# Mutating a nanobody against the molybdopterin-guanine dinucleotide biosynthesis adapter protein

The target was the molybdopterin-guanine dinucleotide biosynthesis adapter protein, and the binder was a 113-residue nanobody. All structures and binding effects described here came from computational prediction, with none measured at the bench.

Target sequence: MAGKTMIPLLAFAAWSGTGKTTLLKKLIPALCARGIRPGLIKHTHHDMDVDKPGKDSYELRKAGAAQTIVASQQRWALMTETPDEEELDLQFLASRMDTSKLDLILVEGFKHEEIAKIVLFRDGAGHRPEELVIDRHVIAVASDVPLNLDVALLDINDVEGLADFVVEWMQKQNG

Starting nanobody: EVQLVESGGGVVQPGGSLRLSCVASRITVSEYGMAWYRQTPGNQRDWLATILSDGTTNYADSVKGRFTVSRDNAKNTVYLQMNSLRPEDTALYYCRDIIYQYWGQGTLVTVSS

Computed backbone of the complex, before any changes:
């Protein structure tokens, strides 16, 4: 459905050890304080299991259920088996979220997707500034050191400034 | 080039008030949103208050209820009204645009005694 109004996706890209999850743990509450209802899509590298061996839902899923809903009064989860897919489809995952309940979808771990992204950099985390890839989808770099860039430079330690930037960016998307 | 010029700083007694101004050129304060920060010697700049392009305001807990951010779009100016000032409010105060992250040069506020 190209051209229809959709809620924005914003990726956060970083090398391992940069503190991406730690930052998002602070950024999400800062966005909520500004009235934003964020969603989250996170790519996990390995062996994440949202269910435990021995539970009925796990055992029945492993027996061959292609989709499973586990629900309680507080939350529910849908698990969909994708054994034949070689790549995660970010746009499909985003389409599973209820856009009537969200204002923004934060994306963690999809480093090479062609969506707007903020790149994180920390000096001393094992990489040099020259290794940064600033493509046309990078809207800003958040860094703990000064960098000479053609995009906005944010302070990775200024969570309130990052939140303000994200909210203003979202507003310009709807225009 | 974008310029942000802060003014209105000065010396004031505890409990007093000051109004800071930030005049912008080459950007429009109603399109880009603006924020106020302050810095004491030896410390990082601390966020204080934001006025977003849609007029929404947000405040740090340390200043909530004492400081008010506002703007005058016709003058392309953002204000910080500071009431009930305390000695710990002594700092260099900066305005900053939210999108392009330009800084002003700062205006000094001293709350003495």
């Amino acid at each position: 459905m190209a051209g229809k109004t959709m809620i924005p996706l914003l990726a956060f890209a970083a090398w391992s050890g940069t503190g991406k999850t730690t930052l998002l743990k602070k950024l999400i509450p800062a966005l909520c304080a500004r009235g934003i209802r964020p969603g989250l899509i996170k790519h996990t590298h390995h062996d994440m299991d949202v269910d435990k061996p021995g539970k009925d839902s796990y055992e029945l899923r492993k027996a061959g259920a292609a989709q499973t809903i586990v629900a309680s009064q507080q939350r529910w989860a849908l698990m969909t088996e994708t054994p034949d897919e070689e790549e995660l489809d970010l746009q499909f995952l985003a389409s599973r979220m209820d856009t009537s309940k969200l204002d923004l979808i934060l994306v963690e771990g999809f480093k090479h997707e062609e969506i707007a992204k903020i790149v994180l950099f920390r000096d001393g985390a094992g990489h040099r500034p020259e290794e940064l890839v600033i493509d046309r989808h990078v809207i800003a770099v958040a860094s703990d050191v000064p960098l000479n860039l053609d995009v906005a430079l944010l302070d990775i330690n200024d969570v309130e400034g990052l939140a303000d930037f994200v909210v203003e960016w979202m507003q310009k998307q709807n225009g | 080039e974008v310029q942000l010029v802060e003014s209105g700083g000065g010396v004031v007694q505890p409990g007093g008030s000051l109004r800071l101004s930030c005049v912008a050129s080459r950007i429009t304060v109603s399109e880009y949103g603006m924020a106020w920060y302050r810095q004491t010697p030896g410390n990082q700049r601390d966020w204080l208050a934001t006025i977003l392009s849609d007029g929404t305001t947000n405040y740090a807990d340390s200043v909530k209820g004492r400081f008010t951010v506002s703007r005058d779009n016709a003058k392309n100016t953002v204000y910080l009204q500071m009431n009930s000032l305390r000695p710990e409010d002594t700092a260099l105060y900066y305005c900053r645009d939210i999108i392009y992250q330009y800084w002003g040069q700062g205006t000094l506020v001293t709350v003495s005694s």

The site centred on an acidic target helix running from Glu160 to Lys172. Beside it lay Ala33 and Arg34 on another helix, Leu154 on a strand and Asp158 in a loop. Numbering is sequential along each chain and follows no antibody scheme. The starting nanobody was the first running best.

## Design 1: Y32K

The nanobody's CDR1 residue Tyr32, which only grazed target Glu168, became lysine. The variant's predicted engagement with the target faded, and no reliable pose emerged. Repulsion from nearby target Lys172 may have outweighed any attraction to Glu168.

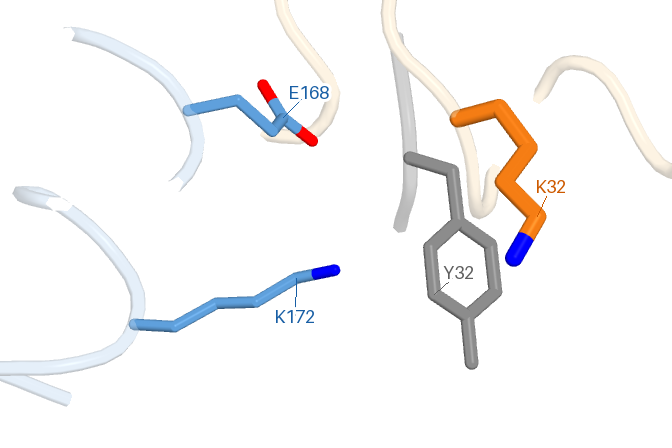
Y32K near Glu168 and Lys172, with the old side chain gray, the new one orange and target residues blue. These views use one predicted model apiece and draw its polar contacts as dashes; the description keeps to bonds found in a majority of the models.

## Design 2: L52S

Leu52 in CDR2, which lay against target Glu168, became serine. On a quick computational pass, this seemed to hurt binding badly. The complex could not be modelled with confidence, perhaps because serine was too small and polar to cover the glutamate's carbon stem.

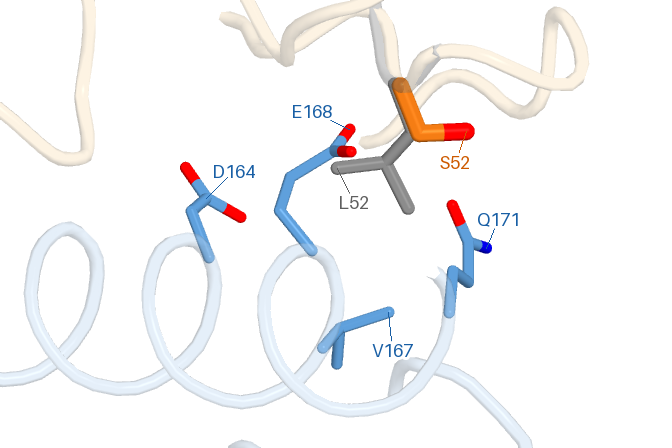
L52S laid onto the earlier pose, near target Asp164, Val167, Glu168 and Gln171.

## Design 3: Y32F

Y32F removed the hydroxyl from the tyrosine at the edge of target Glu168. In silico, affinity was on par with the running best. Phenylalanine made the same faint contact, suggesting that the hydroxyl contributed little. Tyr32 was retained.

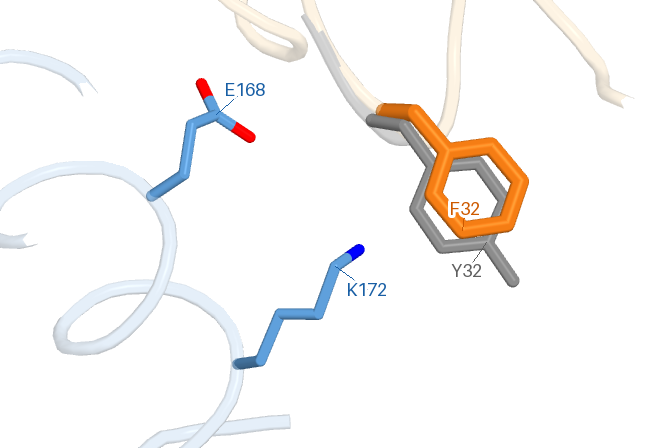
Y32F beside target Glu168 and Lys172.

## Design 4: A35L

Ala35 in CDR1, in marginal contact with target Asp164, became leucine. Predicted engagement fell sharply, and the binder had no dependable placement. There was probably too little room for a larger side chain.

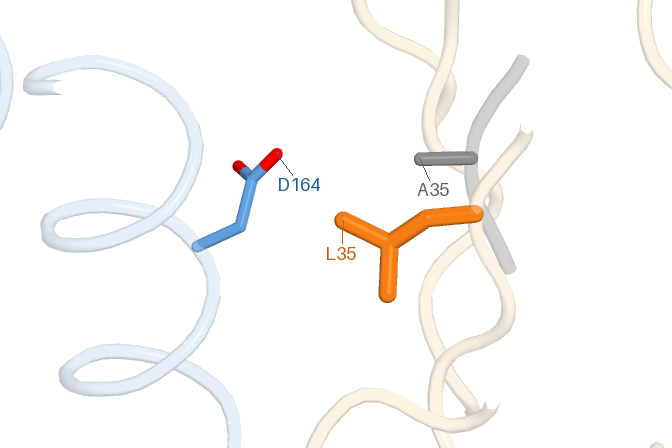
A35L beside target Asp164.

## Design 5: T50I

Thr50 in CDR2 both hydrogen-bonded to and rested on target Asp164. Replacing it with isoleucine seemed to help binding in the model, and this design became the running best.

Ile50 kept the packing without the hydrogen bond. Framework Tyr37 left target Asp158 to bond with Asp164 and lie against Glu160, while framework Trp47 reached target Arg34. The larger side chain may have fitted more snugly, with Tyr37 supplying the aspartate's polar partner.

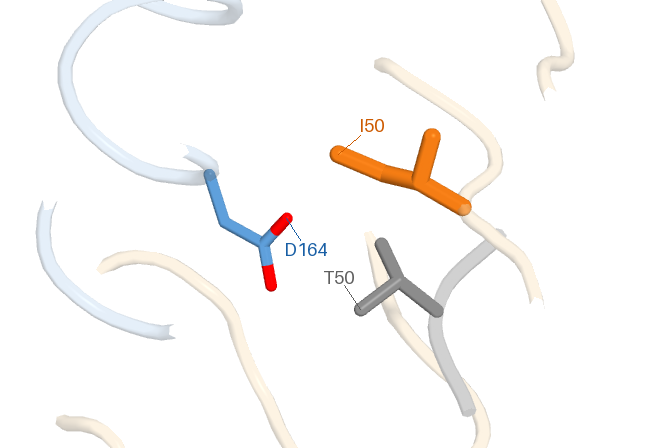
T50I beside target Asp164.

## Design 6: I50V

I50V shortened the isoleucine lying on target Asp164 by one carbon. Computed affinity matched the running best, which kept Ile50. Valine still covered Asp164, but Tyr37 returned to Asp158 and Trp47 lost Arg34. The binder's Ile99 picked up target Glu168, so the exchanges may have balanced.

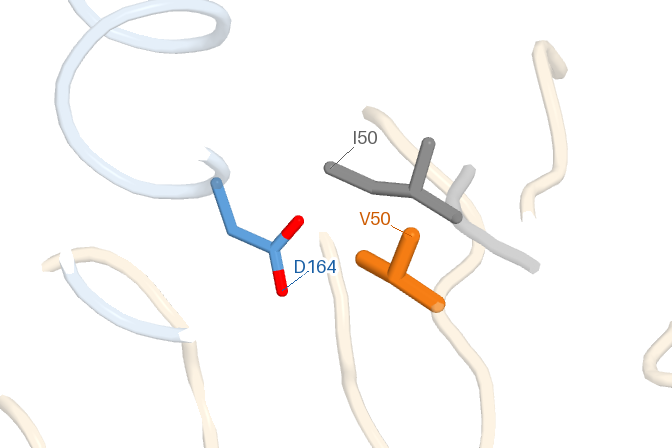
I50V beside target Asp164.

## Design 7: L52H, I98H and I99M

Leu52, by then against target Val167, Glu168 and Gln171, became histidine. In CDR3, Ile98 on target Asp164 also became histidine, and Ile99 on target Phe165 became methionine. Predicted engagement dropped steeply, leaving no trustworthy pose. Reshaping three hydrophobic contacts probably spoiled the fit along the helix, although no single mutation could be blamed.

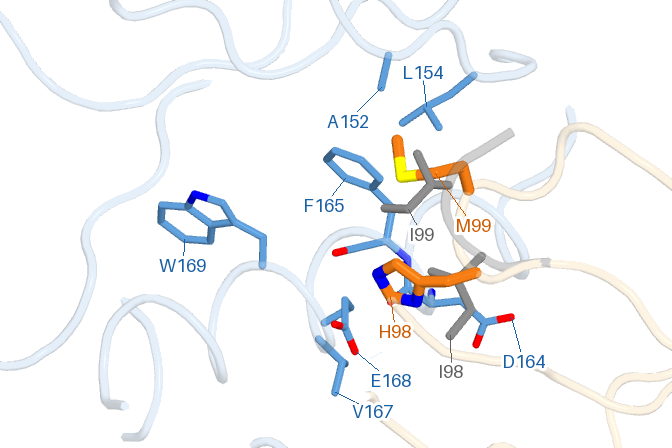
I98H and I99M laid onto the earlier pose, near target Leu154, Asp164, Phe165 and Glu168.

## Design 8: Y32D, I50A and I99G

These mutations replaced Tyr32 near target Glu168, Ile50 on Asp164 and Ile99 on Phe165. Together they appeared to hurt predicted binding.

Asp32 formed a salt bridge with target Lys172, but Ala50 and Gly99 only skimmed the surface. Leu52 lost Glu168, Tyr37 moved back to Asp158, and Trp47 settled on Asp164. The lost packing plausibly outweighed the new charge pair, though the effects were not separated.

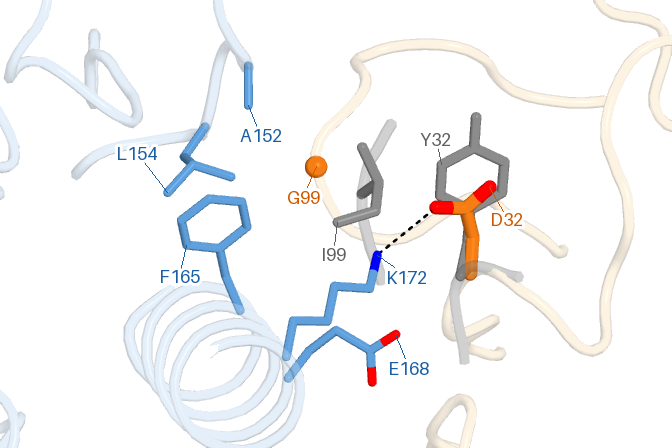
I99G and Y32D near target Leu154, Phe165, Glu168 and Lys172.

## Design 9: R96Y

Arg96 in CDR3, salt-bridged to target Asp158, became tyrosine. In silico, affinity fell far below the running best, and the pose was uncertain. A rigid, neutral ring probably made a poor substitute for a flexible positive side chain among these acids.

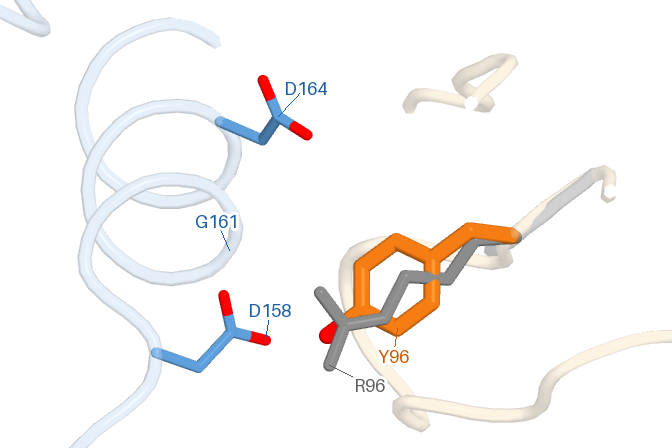
R96Y laid onto the earlier pose, near target Asp158, Gly161 and Asp164.

## Design 10: N58D

Asn58 in CDR2, which lay against target Arg34 and hydrogen-bonded to its backbone, became aspartate. Modelled engagement weakened greatly, with no credible pose. Despite the nearby arginine, a negative charge may have been unwelcome near a backbone carbonyl and the acidic helix.

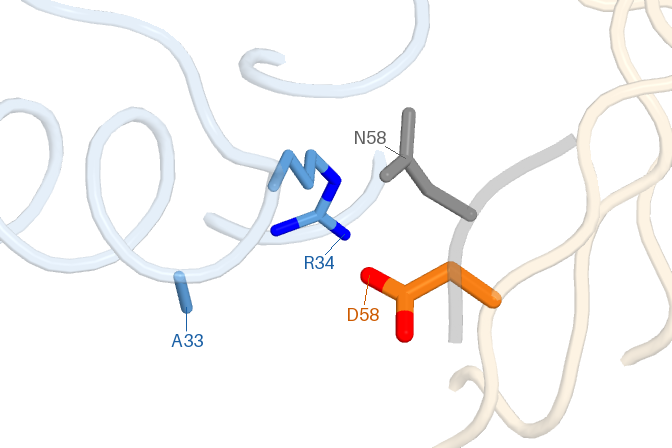
N58D beside target Ala33 and Arg34.

## Design 11: I98M

Ile98, resting on target Asp164, became methionine. This looked very damaging to predicted binding, and no convincing complex formed. Both residues are hydrophobic, so isoleucine's compact, branched shape was probably what mattered.

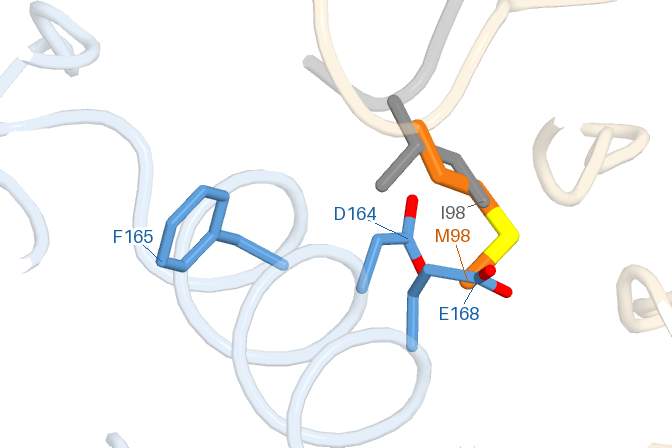
I98M near target Asp164, Phe165 and Glu168.

## Design 12: R96K

R96K exchanged the arginine paired with target Asp158 for lysine. Computed affinity stayed level with the running best, and Arg96 remained in place.

Lys96 made only slight contact with Asp158, which Tyr37 rejoined after leaving Glu160 and Asp164. Ile99 gained Glu168, and Asn58 lost its bond to the Arg34 backbone. Taken with R96Y, this suggested that a flexible positive side chain mattered more than the exact salt bridge.

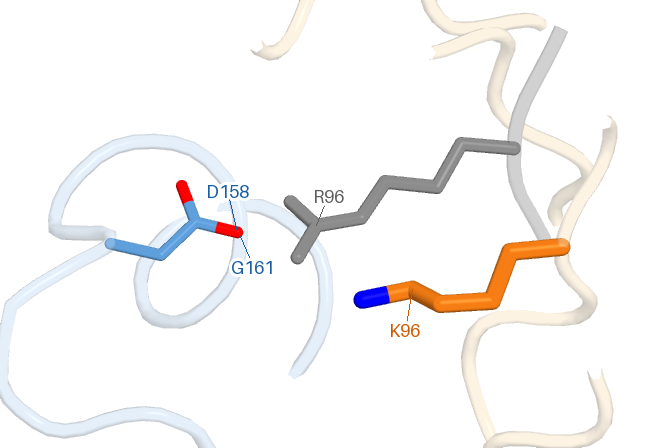
R96K near target Asp158 and Gly161.

## Design 13: S53V

Ser53 in CDR2 hydrogen-bonded to target Glu168 and Gln171, and its backbone also bonded to Glu168. With valine there, predicted engagement fell away sharply and the pose became unreliable. Valine lacks the hydroxyl, and its branching may also have crowded the backbone bond.

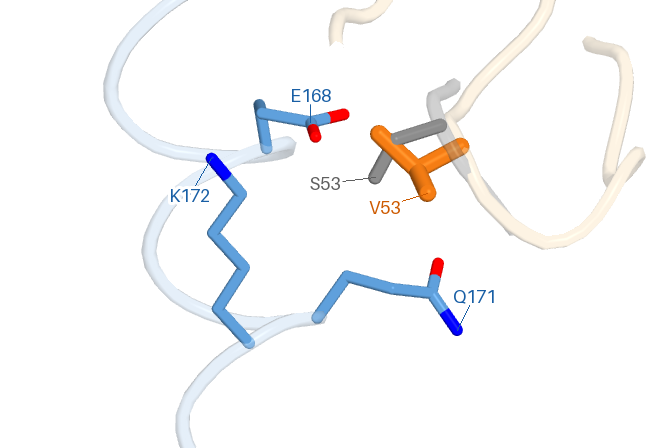
S53V near target Glu168, Gln171 and Lys172.

## Design 14: Y59L

Tyr59 in CDR2, which just brushed target Ala33, became leucine. The prediction indicated much stronger binding, making this the running best. Leu59 was equally peripheral and no other contacts changed, so the contacts did not explain the gain.

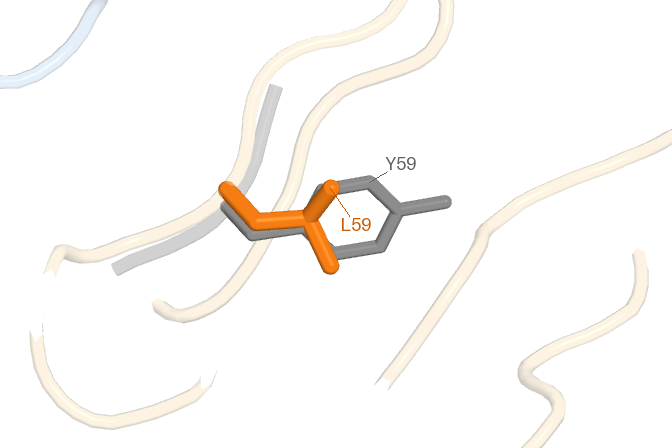
Y59L, with no target residue close enough to be drawn.

## Design 15: N58W

Asn58, still touching target Arg34 and bonded to its backbone, became tryptophan. In silico, affinity declined relative to the running best. Trp58 lay against Arg34 without the hydrogen bond, Leu52 lost Glu168, Tyr37 reverted to Asp158, and Trp47 met Asp164. The bulky ring may have nudged the binder out of position.

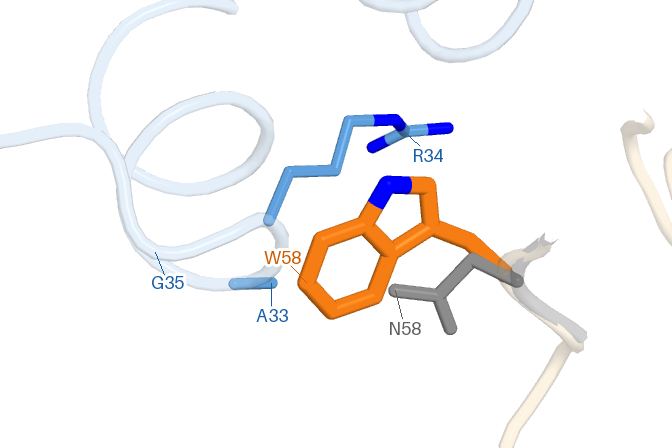
N58W near target Ala33, Arg34 and Gly35, with the old binder laid onto the new pose.

## Design 16: I50V

Ile50, on target Asp164, was again shortened to valine, now alongside Leu59. This time, predicted engagement fell markedly.

Val50 still touched Asp164, while Tyr37 returned to Asp158 and Trp47 traded Arg34 for Asp164. Similar shifts had accompanied the neutral result in design 6, so they hardly accounted for the size of the loss. The mutation's effect apparently depended on its background.

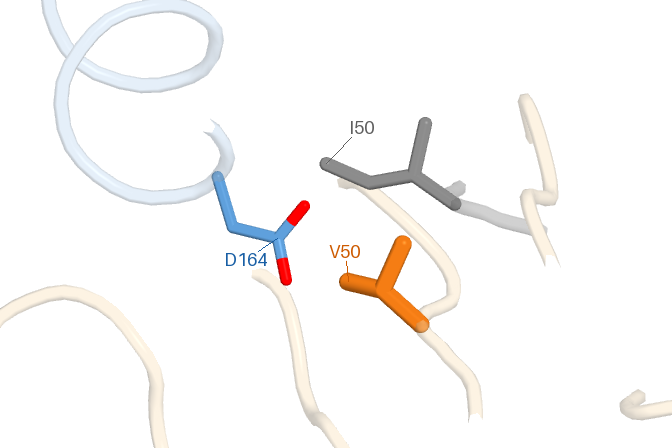
I50V and target Asp164.

## Design 17: D54N

Asp54 in CDR2, whose original hydrogen bond to target Gln171 had dwindled to a light touch, became asparagine. This seemed to help modelled binding and gave a new running best. Asn54 hydrogen-bonded to Gln171 and nestled against it. An amide can both donate and accept hydrogen bonds, and removing a negative charge probably suited the acidic helix.

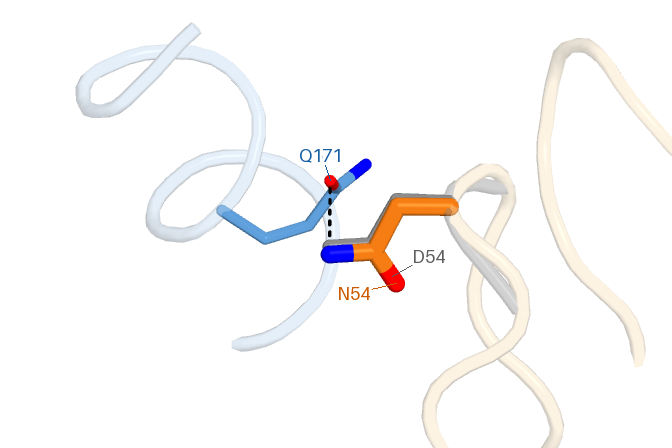
D54N beside target Gln171.

## Design 18: Y32T, I50N and N58L

These mutations replaced Tyr32 near target Glu168, Ile50 on Asp164 and Asn58 against Arg34. In silico, affinity improved over the running best, and all three were kept.

Thr32 remained peripheral, Asn50 hydrogen-bonded to both Arg34 and Asp164, and Leu58 lay on target Val167. A polar link between the two helices, next to a new hydrophobic contact, was a plausible explanation, but none of these mutations was tested alone.

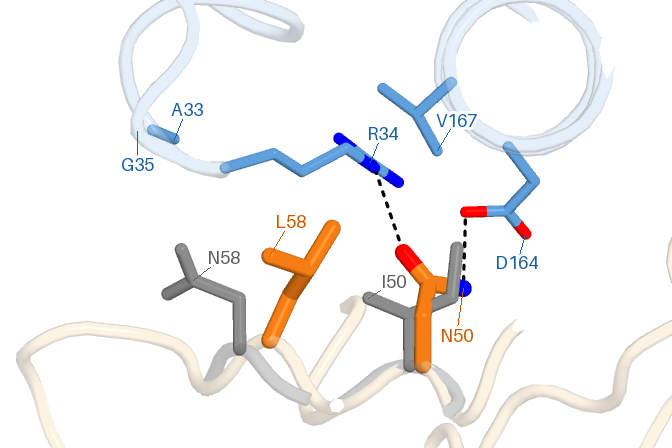
N58L and I50N near target Arg34, Asp164 and Val167.

## The resulting nanobody

Design 18 was the best overall, carrying Y32T, T50N, D54N, N58L and Y59L relative to the start. It was predicted to bind far better than the starting nanobody, with a confidently modelled interface.

Final sequence: EVQLVESGGGVVQPGGSLRLSCVASRITVSETGMAWYRQTPGNQRDWLANILSNGTTLLADSVKGRFTVSRDNAKNTVYLQMNSLRPEDTALYYCRDIIYQYWGQGTLVTVSS

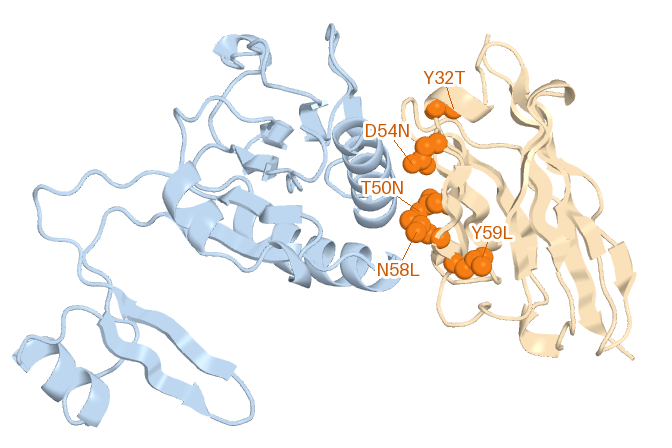
The final complex, with the target pale blue, the binder pale orange and side chains that differ from the start as orange spheres.

## What the predictions favored

The predictions favored hydrophobic side chains along the target helix: binder Leu52 across Val167, Glu168 and Gln171, Ile98 on Asp164 and Glu168, and Ile99 on Phe165. Shape appeared especially important at 98, while Ile99 was only changed in combinations.

Polar contacts flanked this packing. The favored binder residues were serine at 53 for target Glu168, asparagine at 54 for Gln171, and arginine or lysine at 96 near Asp158. Binder Tyr37 and Trp47 finished against target Glu160 and Asp164, and Gln101 against Leu154 and Gly161, though none was varied.

Binder position 50 suited isoleucine on target Asp164, or asparagine bridging Asp164 and Arg34 when accompanied by Leu58 and Thr32. Leucine was strongly favored over tyrosine at 59, for reasons that remained unclear.

The predictions argued against lysine at 32, bulk at 35, serine at 52, valine at 53, aspartate or tryptophan at 58, tyrosine at 96 and methionine at 98. Valine at 50 was risky, being neutral in one background and very costly in another.